Engineer: The target is a DUF961 domain-containing protein from Flavonifractor.

Target sequence: MPKIVGVVRTSFTAKDGTQISGRTFFTEEPVKPDQGIGQRTDRFFLSDAKLATLSFKPDLALGFEVQILYNRYGKVENLVLIDQLDSDLEVET

Starting nanobody, numbered sequentially: QVKLEESGGGSVQAGGSLRLSCAASGHISKISLMGWFRQVPGKEREGVARINTGNGYTWYADSVRDRFTISQDNAKNTVYLQMNSLKLEDTAIYYCTLEYVYKLTYNSGGDVWGQGTQVTVSS

Here is the predicted structure of the unmutated complex.
Amino acid sequence: MPKIVGVVRTSFTAKDGTQISGRTFFTEEPVKPDQGIGQRTDRFFLSDAKLATLSFKPDLALGFEVQILYNRYGKVENLVLIDQLDSDLEVET
Amino acid sequence: QVKLEESGGGSVQAGGSLRLSCAASGHISKISLMGWFRQVPGKEREGVARINTGNGYTWYADSVRDRFTISQDNAKNTVYLQMNSLKLEDTAIYYCTLEYVYKLTYNSGGDVWGQGTQVTVSS
């Protein structure tokens, strides 16, 4: 599972002049031993609008393992922190 | 509920060291971070250090990096802040904190703060 190793405030101006802001995430994941050595790295940007839909606080996510979910266009659609269910997270509704 | 109890504050000359402790009573889940904020009177609180209690991953503010070390004793639900090479600007009230990484948590309250402990660095 990739681990979040960086969360960087990022902003830029889109082609239509709109100011876009969000976070760039950096991840690391061990290379499988039979394929090589070291860490596989990745980075991706999520806009403030996409960040608002996450279940977690991005600025506190450093060091957490994450499942990266992509849409059909290959862009990051969602991040899910990998955690074991804890009894204090369960609620009967 | 989790409660936090800080200790280890006090007065020290510049260049000296202090070790802060924060003991948590209650269950600390893998989705929480423990750490320290500090506040100089009349200024905003600022984060100092955090540790992911589940995997030991740490974060430090740039102003304290390489001088302060956060660590944990999982058996005692306790985190420590070792503060070395203290400077006059490190003078502040230091608060132990417990922050939850998820936006919505059913079984835990909001973030938890200790009562604060004074650290005073003199020349």

Analyst: All structures and binding effects here are computed predictions rather than measurements.

Engineer: The first candidate changes the binder's leucine 33 to isoleucine, in CDR1, where it touches target Leu60. What happens?

Analyst: Predicted affinity is higher, making this the reference. Ile33 still meets Leu60, and binder Asn52 gains a hydrogen bond to the target's Leu62 backbone. The different branching may seat neighboring loops better.

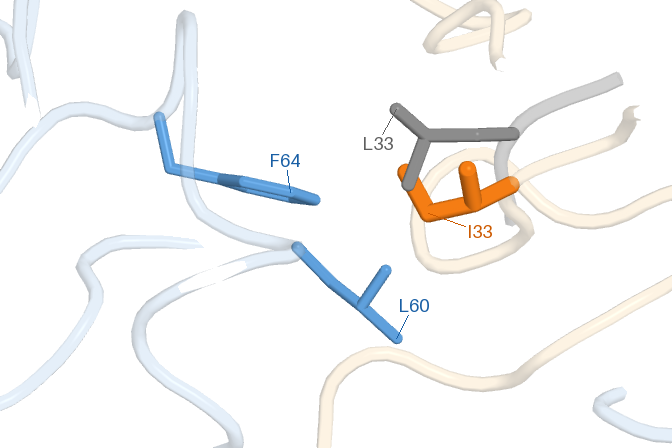
Leucine 33 to isoleucine, old side chain gray and new orange, with target Leu60 and Phe64 in blue. Throughout, dashed lines are the polar contacts of just the one model drawn; the text goes by what most predictions agree on, which may be fewer bonds.

Engineer: What about tyrosine 102 to arginine, lysine 103 to glycine and glycine 109 to aspartate, in CDR3? Tyr102 touches target Phe56, Leu81 and Asp83, Lys103 hydrogen-bonds to the target backbone at Leu51, Ala52, Leu54 and Ser55, and Gly109 has no steady partner.

Analyst: Predicted affinity is much lower. The pose shifts, Arg102 moves to target Gln84, and Gly103 keeps only the backbone bond to target Ser55. Losing lysine's grip probably contributes.

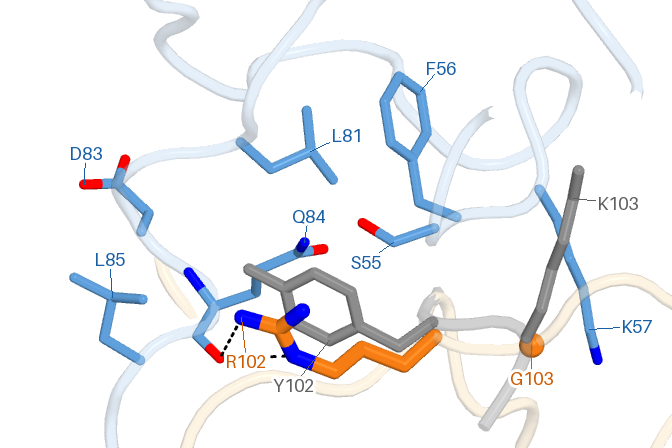
Tyrosine 102 to arginine and lysine 103 to glycine, with target Ser55 and Gln84.

Engineer: And isoleucine 31 to leucine, asparagine 55 to serine and tyrosine 102 to threonine? Ile31 in CDR1 touches target Asp83, Leu85 and Leu89, Asn55 in CDR2 bonds to target Gly63, and Tyr102 sits as before.

Analyst: This is expected to be a stronger binder and becomes the reference. In a shifted pose, Leu31 meets target Asp83 and Gln84, binder Ser55 rests on Gly63, Thr102 touches Gln84, and Ile33 moves to target Phe64. The loops may fit better together, though no single replacement can take credit.

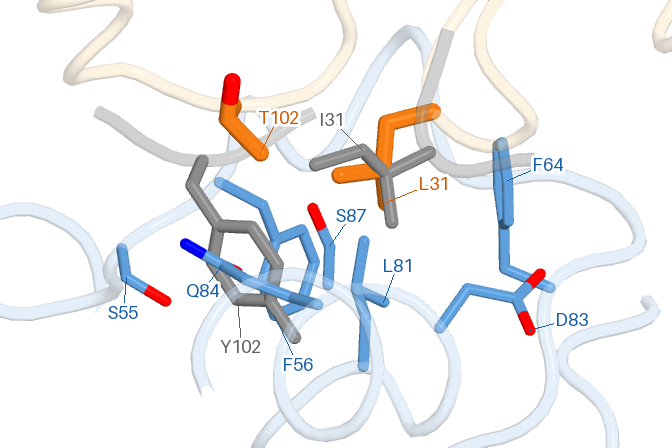
Tyrosine 102 to threonine and isoleucine 31 to leucine, with target Asp83 and Gln84.

Engineer: Next are lysine 103 to leucine, asparagine 107 to aspartate and glycine 109 to tyrosine. Of these CDR3 residues, only Lys103 steadily holds the target.

Analyst: Predicted affinity is lower. Leu103 lies against target Ser55, Phe56 and Lys57, but has no amine to bond with the backbone of Leu51, Ala52 and Leu54, a likely cost.

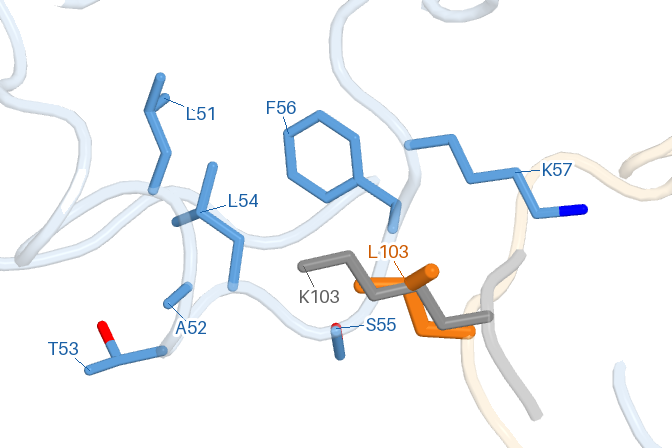
Lysine 103 to leucine, with target Leu51 through Lys57.

Engineer: How about leucine 31 to isoleucine, valine 101 to glycine and lysine 103 to serine? Leu31 and Lys103 sit as described. Val101 in CDR3 pairs backbones with target Lys57 and nestles among Leu60, Ala61, Phe64 and Leu81.

Analyst: A much weaker binder is expected. It sits differently, with Ile31 on target Leu60, Phe64 and Leu89, while Gly101 and Ser103 only graze the surface. Two anchors appear to be lost together.

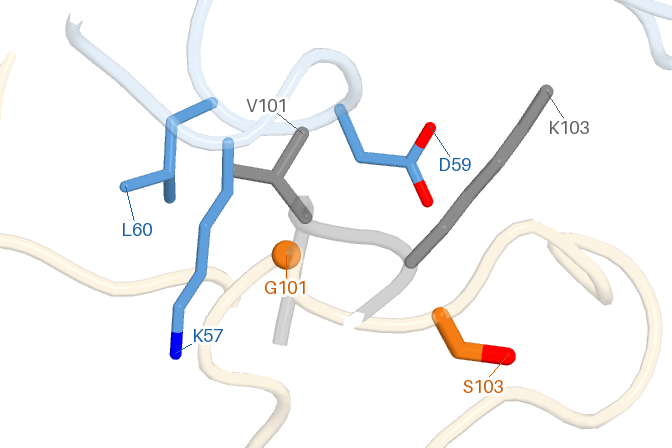
Lysine 103 to serine and valine 101 to glycine, with target Lys57, Asp59 and Leu60, the old binder overlaid on the new pose.

Engineer: Consider leucine 31 to glutamine, isoleucine 33 to threonine and tyrosine 57 to phenylalanine. On the target, Leu31 touches Asp83 and Gln84, Ile33 touches Phe64, and CDR2's Tyr57 covers Lys3, Val5, Leu62 and Gly63.

Analyst: Predicted affinity is far lower. Phe57 keeps those partners and Gln31 bonds to Asp83's backbone, but Thr33 hardly reaches Phe64, and binder Trp59 leaves target Leu60 and Leu62. Reduced hydrophobic burial may explain it.

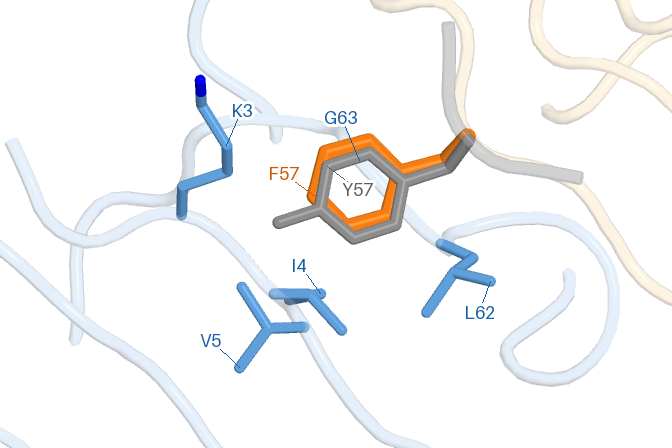
Tyrosine 57 to phenylalanine, with target Lys3, Val5, Leu62 and Gly63.

Engineer: What of isoleucine 33 to leucine, asparagine 52 to tryptophan and asparagine 107 to tryptophan? Ile33 and CDR2's Asn52 touch target Phe64, Asn52 also bonds to Leu62, and Asn107 is free.

Analyst: This candidate is expected to be a much weaker binder. Leu33 and Trp52 reach target Leu60, but binder Arg50, Ser55 and Tyr57 lose contacts. The bulky ring may displace CDR2.

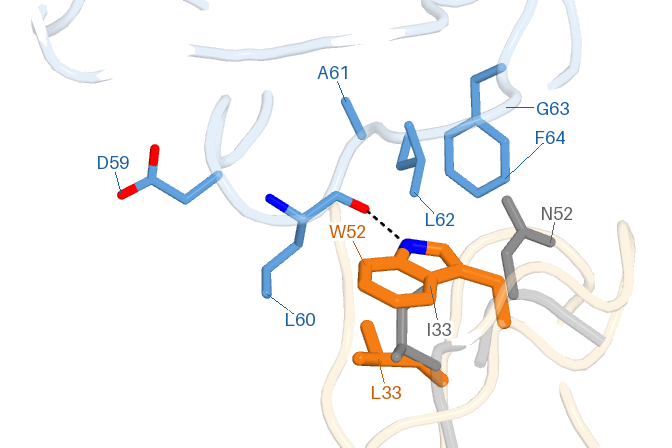
Asparagine 52 to tryptophan and isoleucine 33 to leucine, with target Leu60, Leu62 and Phe64.

Engineer: And tyrosine 57 to glutamate alone, replacing the ring over target Lys3, Val5, Leu62 and Gly63?

Analyst: Predicted affinity is much lower. Glu57 forms a salt bridge with Lys3, but the ring's packing disappears, along with that of binder Trp59. A charge pair apparently cannot replace this nonpolar cover.

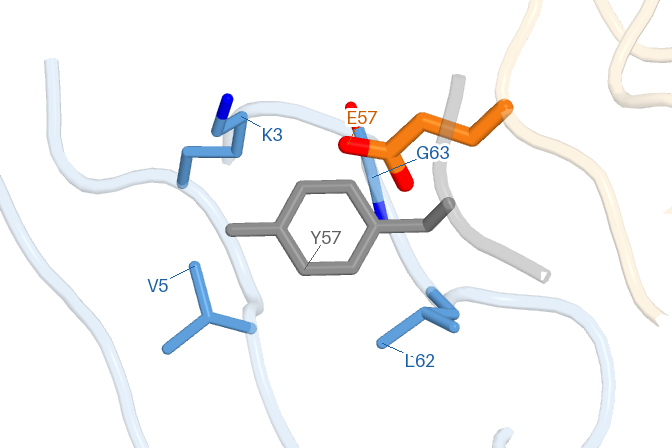
Tyrosine 57 to glutamate, with target Lys3, Val5 and Leu62.

Engineer: Now take leucine 31 to aspartate, valine 101 to tryptophan and tyrosine 106 to methionine. Leu31 adjoins target Asp83, Val101 occupies the hydrophobic patch, and CDR3's Tyr106 has no lasting contact.

Analyst: Predicted affinity is far lower. No reliable pose emerges, so contacts cannot explain it. Tryptophan might overfill the patch, and aspartate might repel Asp83.

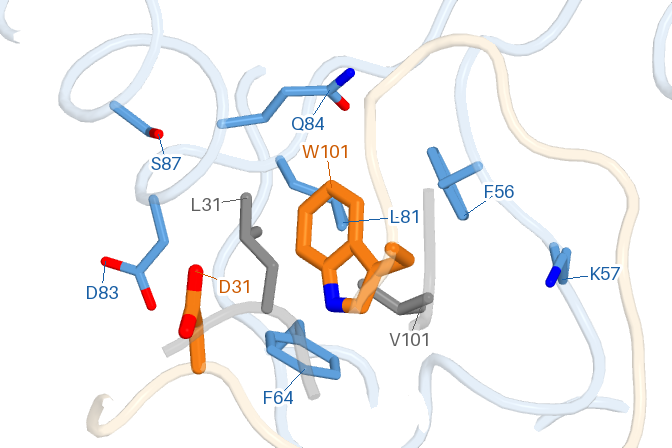
Valine 101 to tryptophan and leucine 31 to aspartate, overlaid on the reference pose, with target Phe64, Leu81 and Asp83.

Engineer: What follows from asparagine 52 to serine, threonine 58 to isoleucine and tryptophan 59 to tyrosine, in CDR2? Asn52 holds target Leu62 and Phe64, Thr58 brushes Leu62, and Trp59 covers Leu60 and Leu62.

Analyst: A weaker binder is expected. Tyr59 adds bonds to both leucines' backbones, but Ser52 loses its bond and Ile58 has no steady partner. Serine may be too short here.

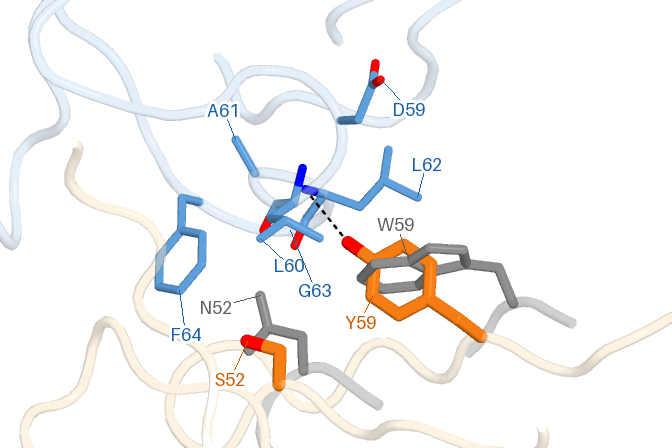
Tryptophan 59 to tyrosine and asparagine 52 to serine, with target Leu60, Leu62 and Phe64.

Engineer: And leucine 31 to tryptophan, asparagine 52 to histidine and serine 55 to threonine? Their target partners include Asp83, Leu62 and Gly63, respectively.

Analyst: Predicted affinity is much lower. Trp31 reaches target Phe64 and Leu81, and His52 keeps the Leu62 bond, but Thr55 only skims Gly63 and binder Trp59 loses its packing. The larger residues may crowd the interface.

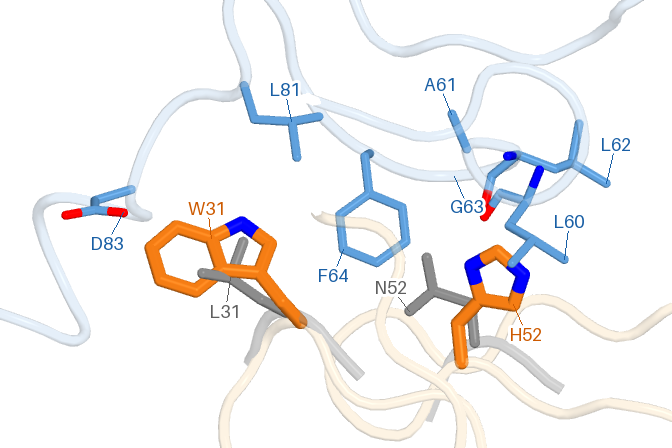
Leucine 31 to tryptophan and asparagine 52 to histidine, with target Leu62, Phe64 and Leu81.

Engineer: How do leucine 31 to isoleucine, serine 55 to asparagine and threonine 102 to arginine fare? Leu31 and Thr102 touch target Gln84, and binder Ser55 touches target Gly63.

Analyst: Predicted affinity is lower. Ile31 meets target Phe64 and Asp83, and Asn55 bonds to Gly63. Arg102 engages target Leu81 while binder Val101 loses it, possibly a poor exchange.

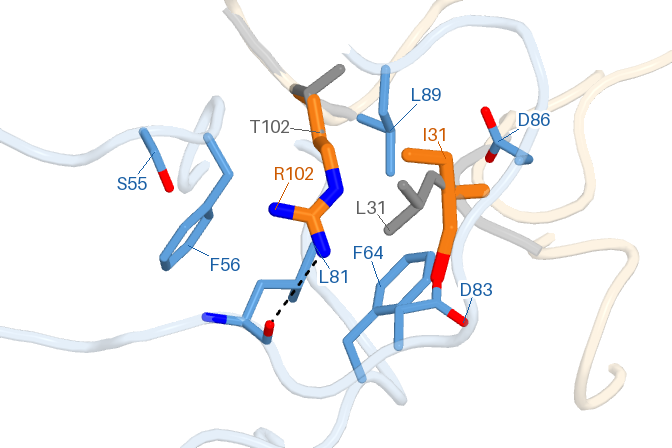
Threonine 102 to arginine and leucine 31 to isoleucine, with target Phe64, Leu81 and Asp83.

Engineer: Next come arginine 50 to tyrosine, threonine 102 to lysine and leucine 104 to serine. CDR2's Arg50 leans on target Leu60, Thr102 on Gln84, and CDR3's Leu104 on nothing consistently.

Analyst: This is expected to be a far weaker binder. Its placement is too uncertain for contacts to reveal why.

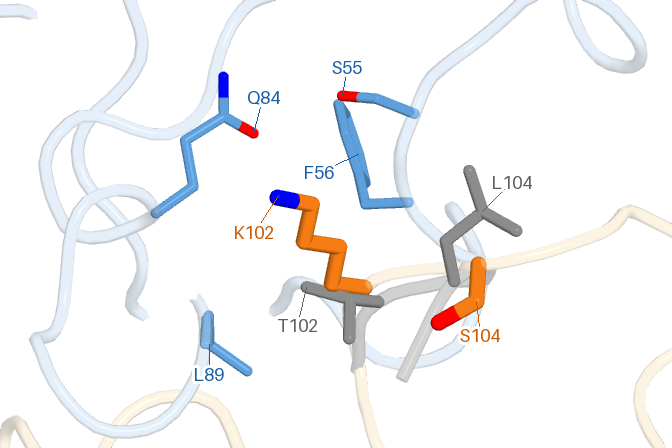
Threonine 102 to lysine and leucine 104 to serine, with target Phe56 and Gln84.

Engineer: What about lysine 30 to glycine in CDR1, serine 55 to proline and threonine 102 to isoleucine? They touch target Asp83, Gly63 and Gln84, respectively.

Analyst: Predicted affinity is lower. Gly30's backbone bonds to Asp83, Pro55 adds target Phe64 and Gln84, and Ile102 moves to target Phe56. Binder Arg50 and Tyr57 lose contacts, which may outweigh these gains.

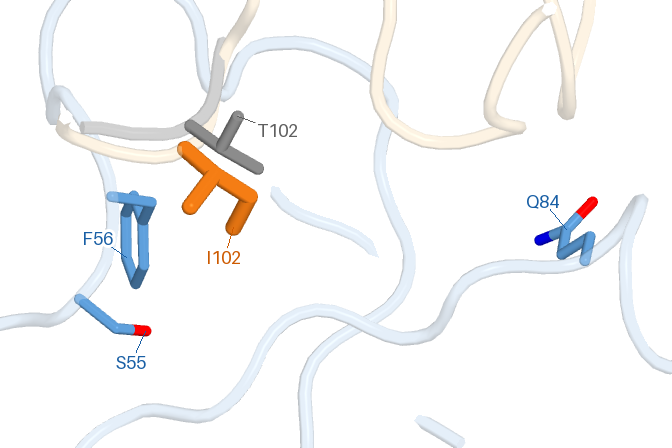
Threonine 102 to isoleucine, with target Ser55, Phe56 and Gln84.

Engineer: And valine 101 to glutamine alone, amid target Leu60, Ala61, Phe64 and Leu81?

Analyst: A much weaker binder is expected. Gln101 bonds to the target backbone at Lys57 and Leu60, but the pose shifts and binder Lys103 loses part of its hold. A longer, polar side chain seems ill suited to this patch.

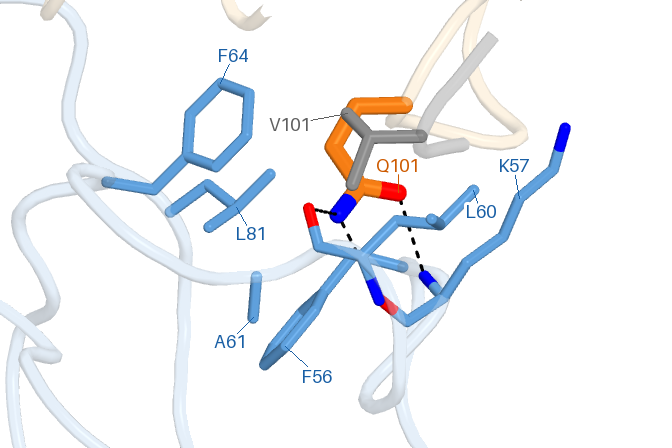
Valine 101 to glutamine, with target Lys57, Leu60, Phe64 and Leu81.

Engineer: What does lysine 103 to valine do, where lysine holds target Leu51, Ala52 and Leu54 through Phe56?

Analyst: Predicted affinity is lower. Val103 makes only a backbone bond to target Lys57. Lysine's amine probably caps the carbonyls at the end of the target helix, which valine cannot do.

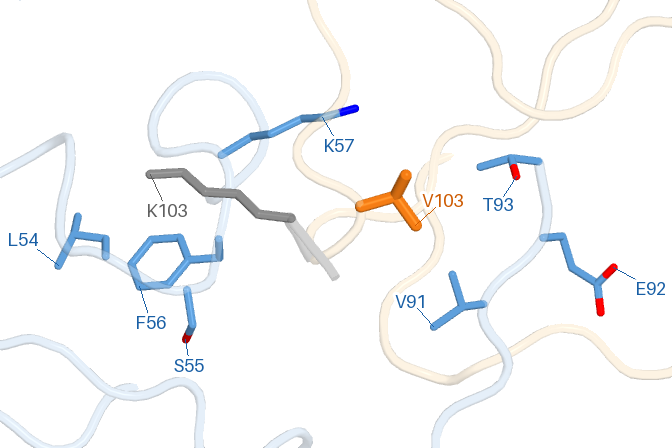
Lysine 103 to valine, with target Leu54 through Lys57.

Engineer: And arginine 50 to glutamate, where arginine rests on target Leu60?

Analyst: Predicted affinity is far lower, with no dependable pose to interpret. A shorter, negative side chain might lose that packing and be repelled by nearby target Asp59.

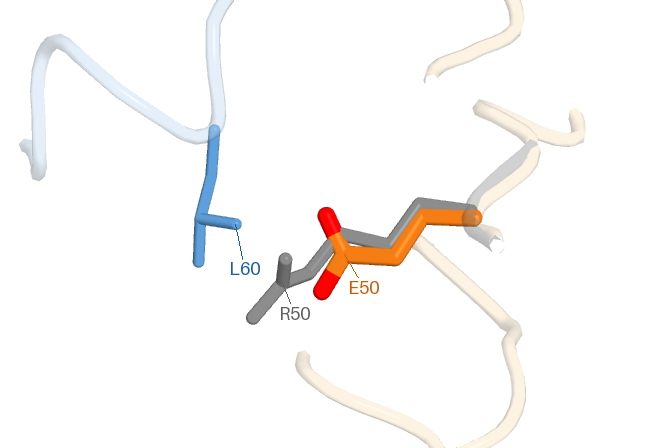
Arginine 50 to glutamate, overlaid on the reference pose, with target Leu60.

Engineer: Which candidate is best overall?

Analyst: The one carrying leucine 33 to isoleucine, isoleucine 31 to leucine, asparagine 55 to serine and tyrosine 102 to threonine. Its predicted affinity is much higher than the starting design's, and its interface is confidently modelled.

Final sequence: QVKLEESGGGSVQAGGSLRLSCAASGHISKLSIMGWFRQVPGKEREGVARINTGSGYTWYADSVRDRFTISQDNAKNTVYLQMNSLKLEDTAIYYCTLEYVTKLTYNSGGDVWGQGTQVTVSS

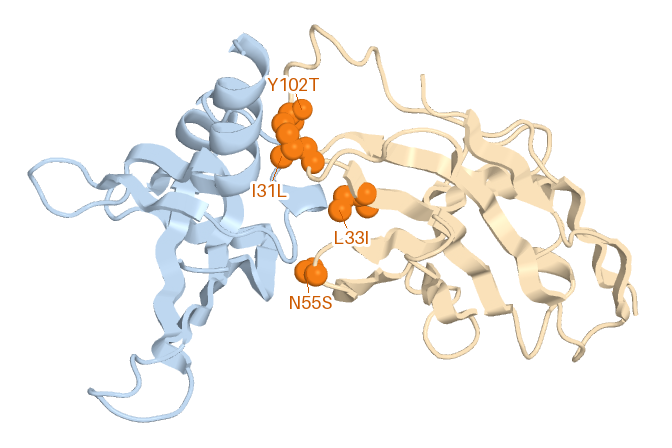
The final complex, target pale blue and binder pale orange, with changed side chains as orange spheres.

Engineer: What does this target want from a binder?

Analyst: The predictions favor a compact hydrophobic Val101 against target Leu60, Ala61, Phe64 and Leu81, and Lys103 reaching the target backbone around Leu51 to Leu54. In CDR2 they favor Arg50 on target Leu60, Asn52 bonding to target Leu62, and aromatic cover from Tyr57 and Trp59. Ile33 is preferred, while Leu31 and the small polar Ser55 and Thr102 of the binder are supported as a group.

They disfavor glutamate at binder positions 50 or 57, glutamine at 101 and removing lysine at 103. Bulky rings at 31, 52 or 101 and positive charge at 102 also fare poorly, though only seen in combinations. New hydrogen bonds or salt bridges seldom appear to repay lost hydrophobic packing.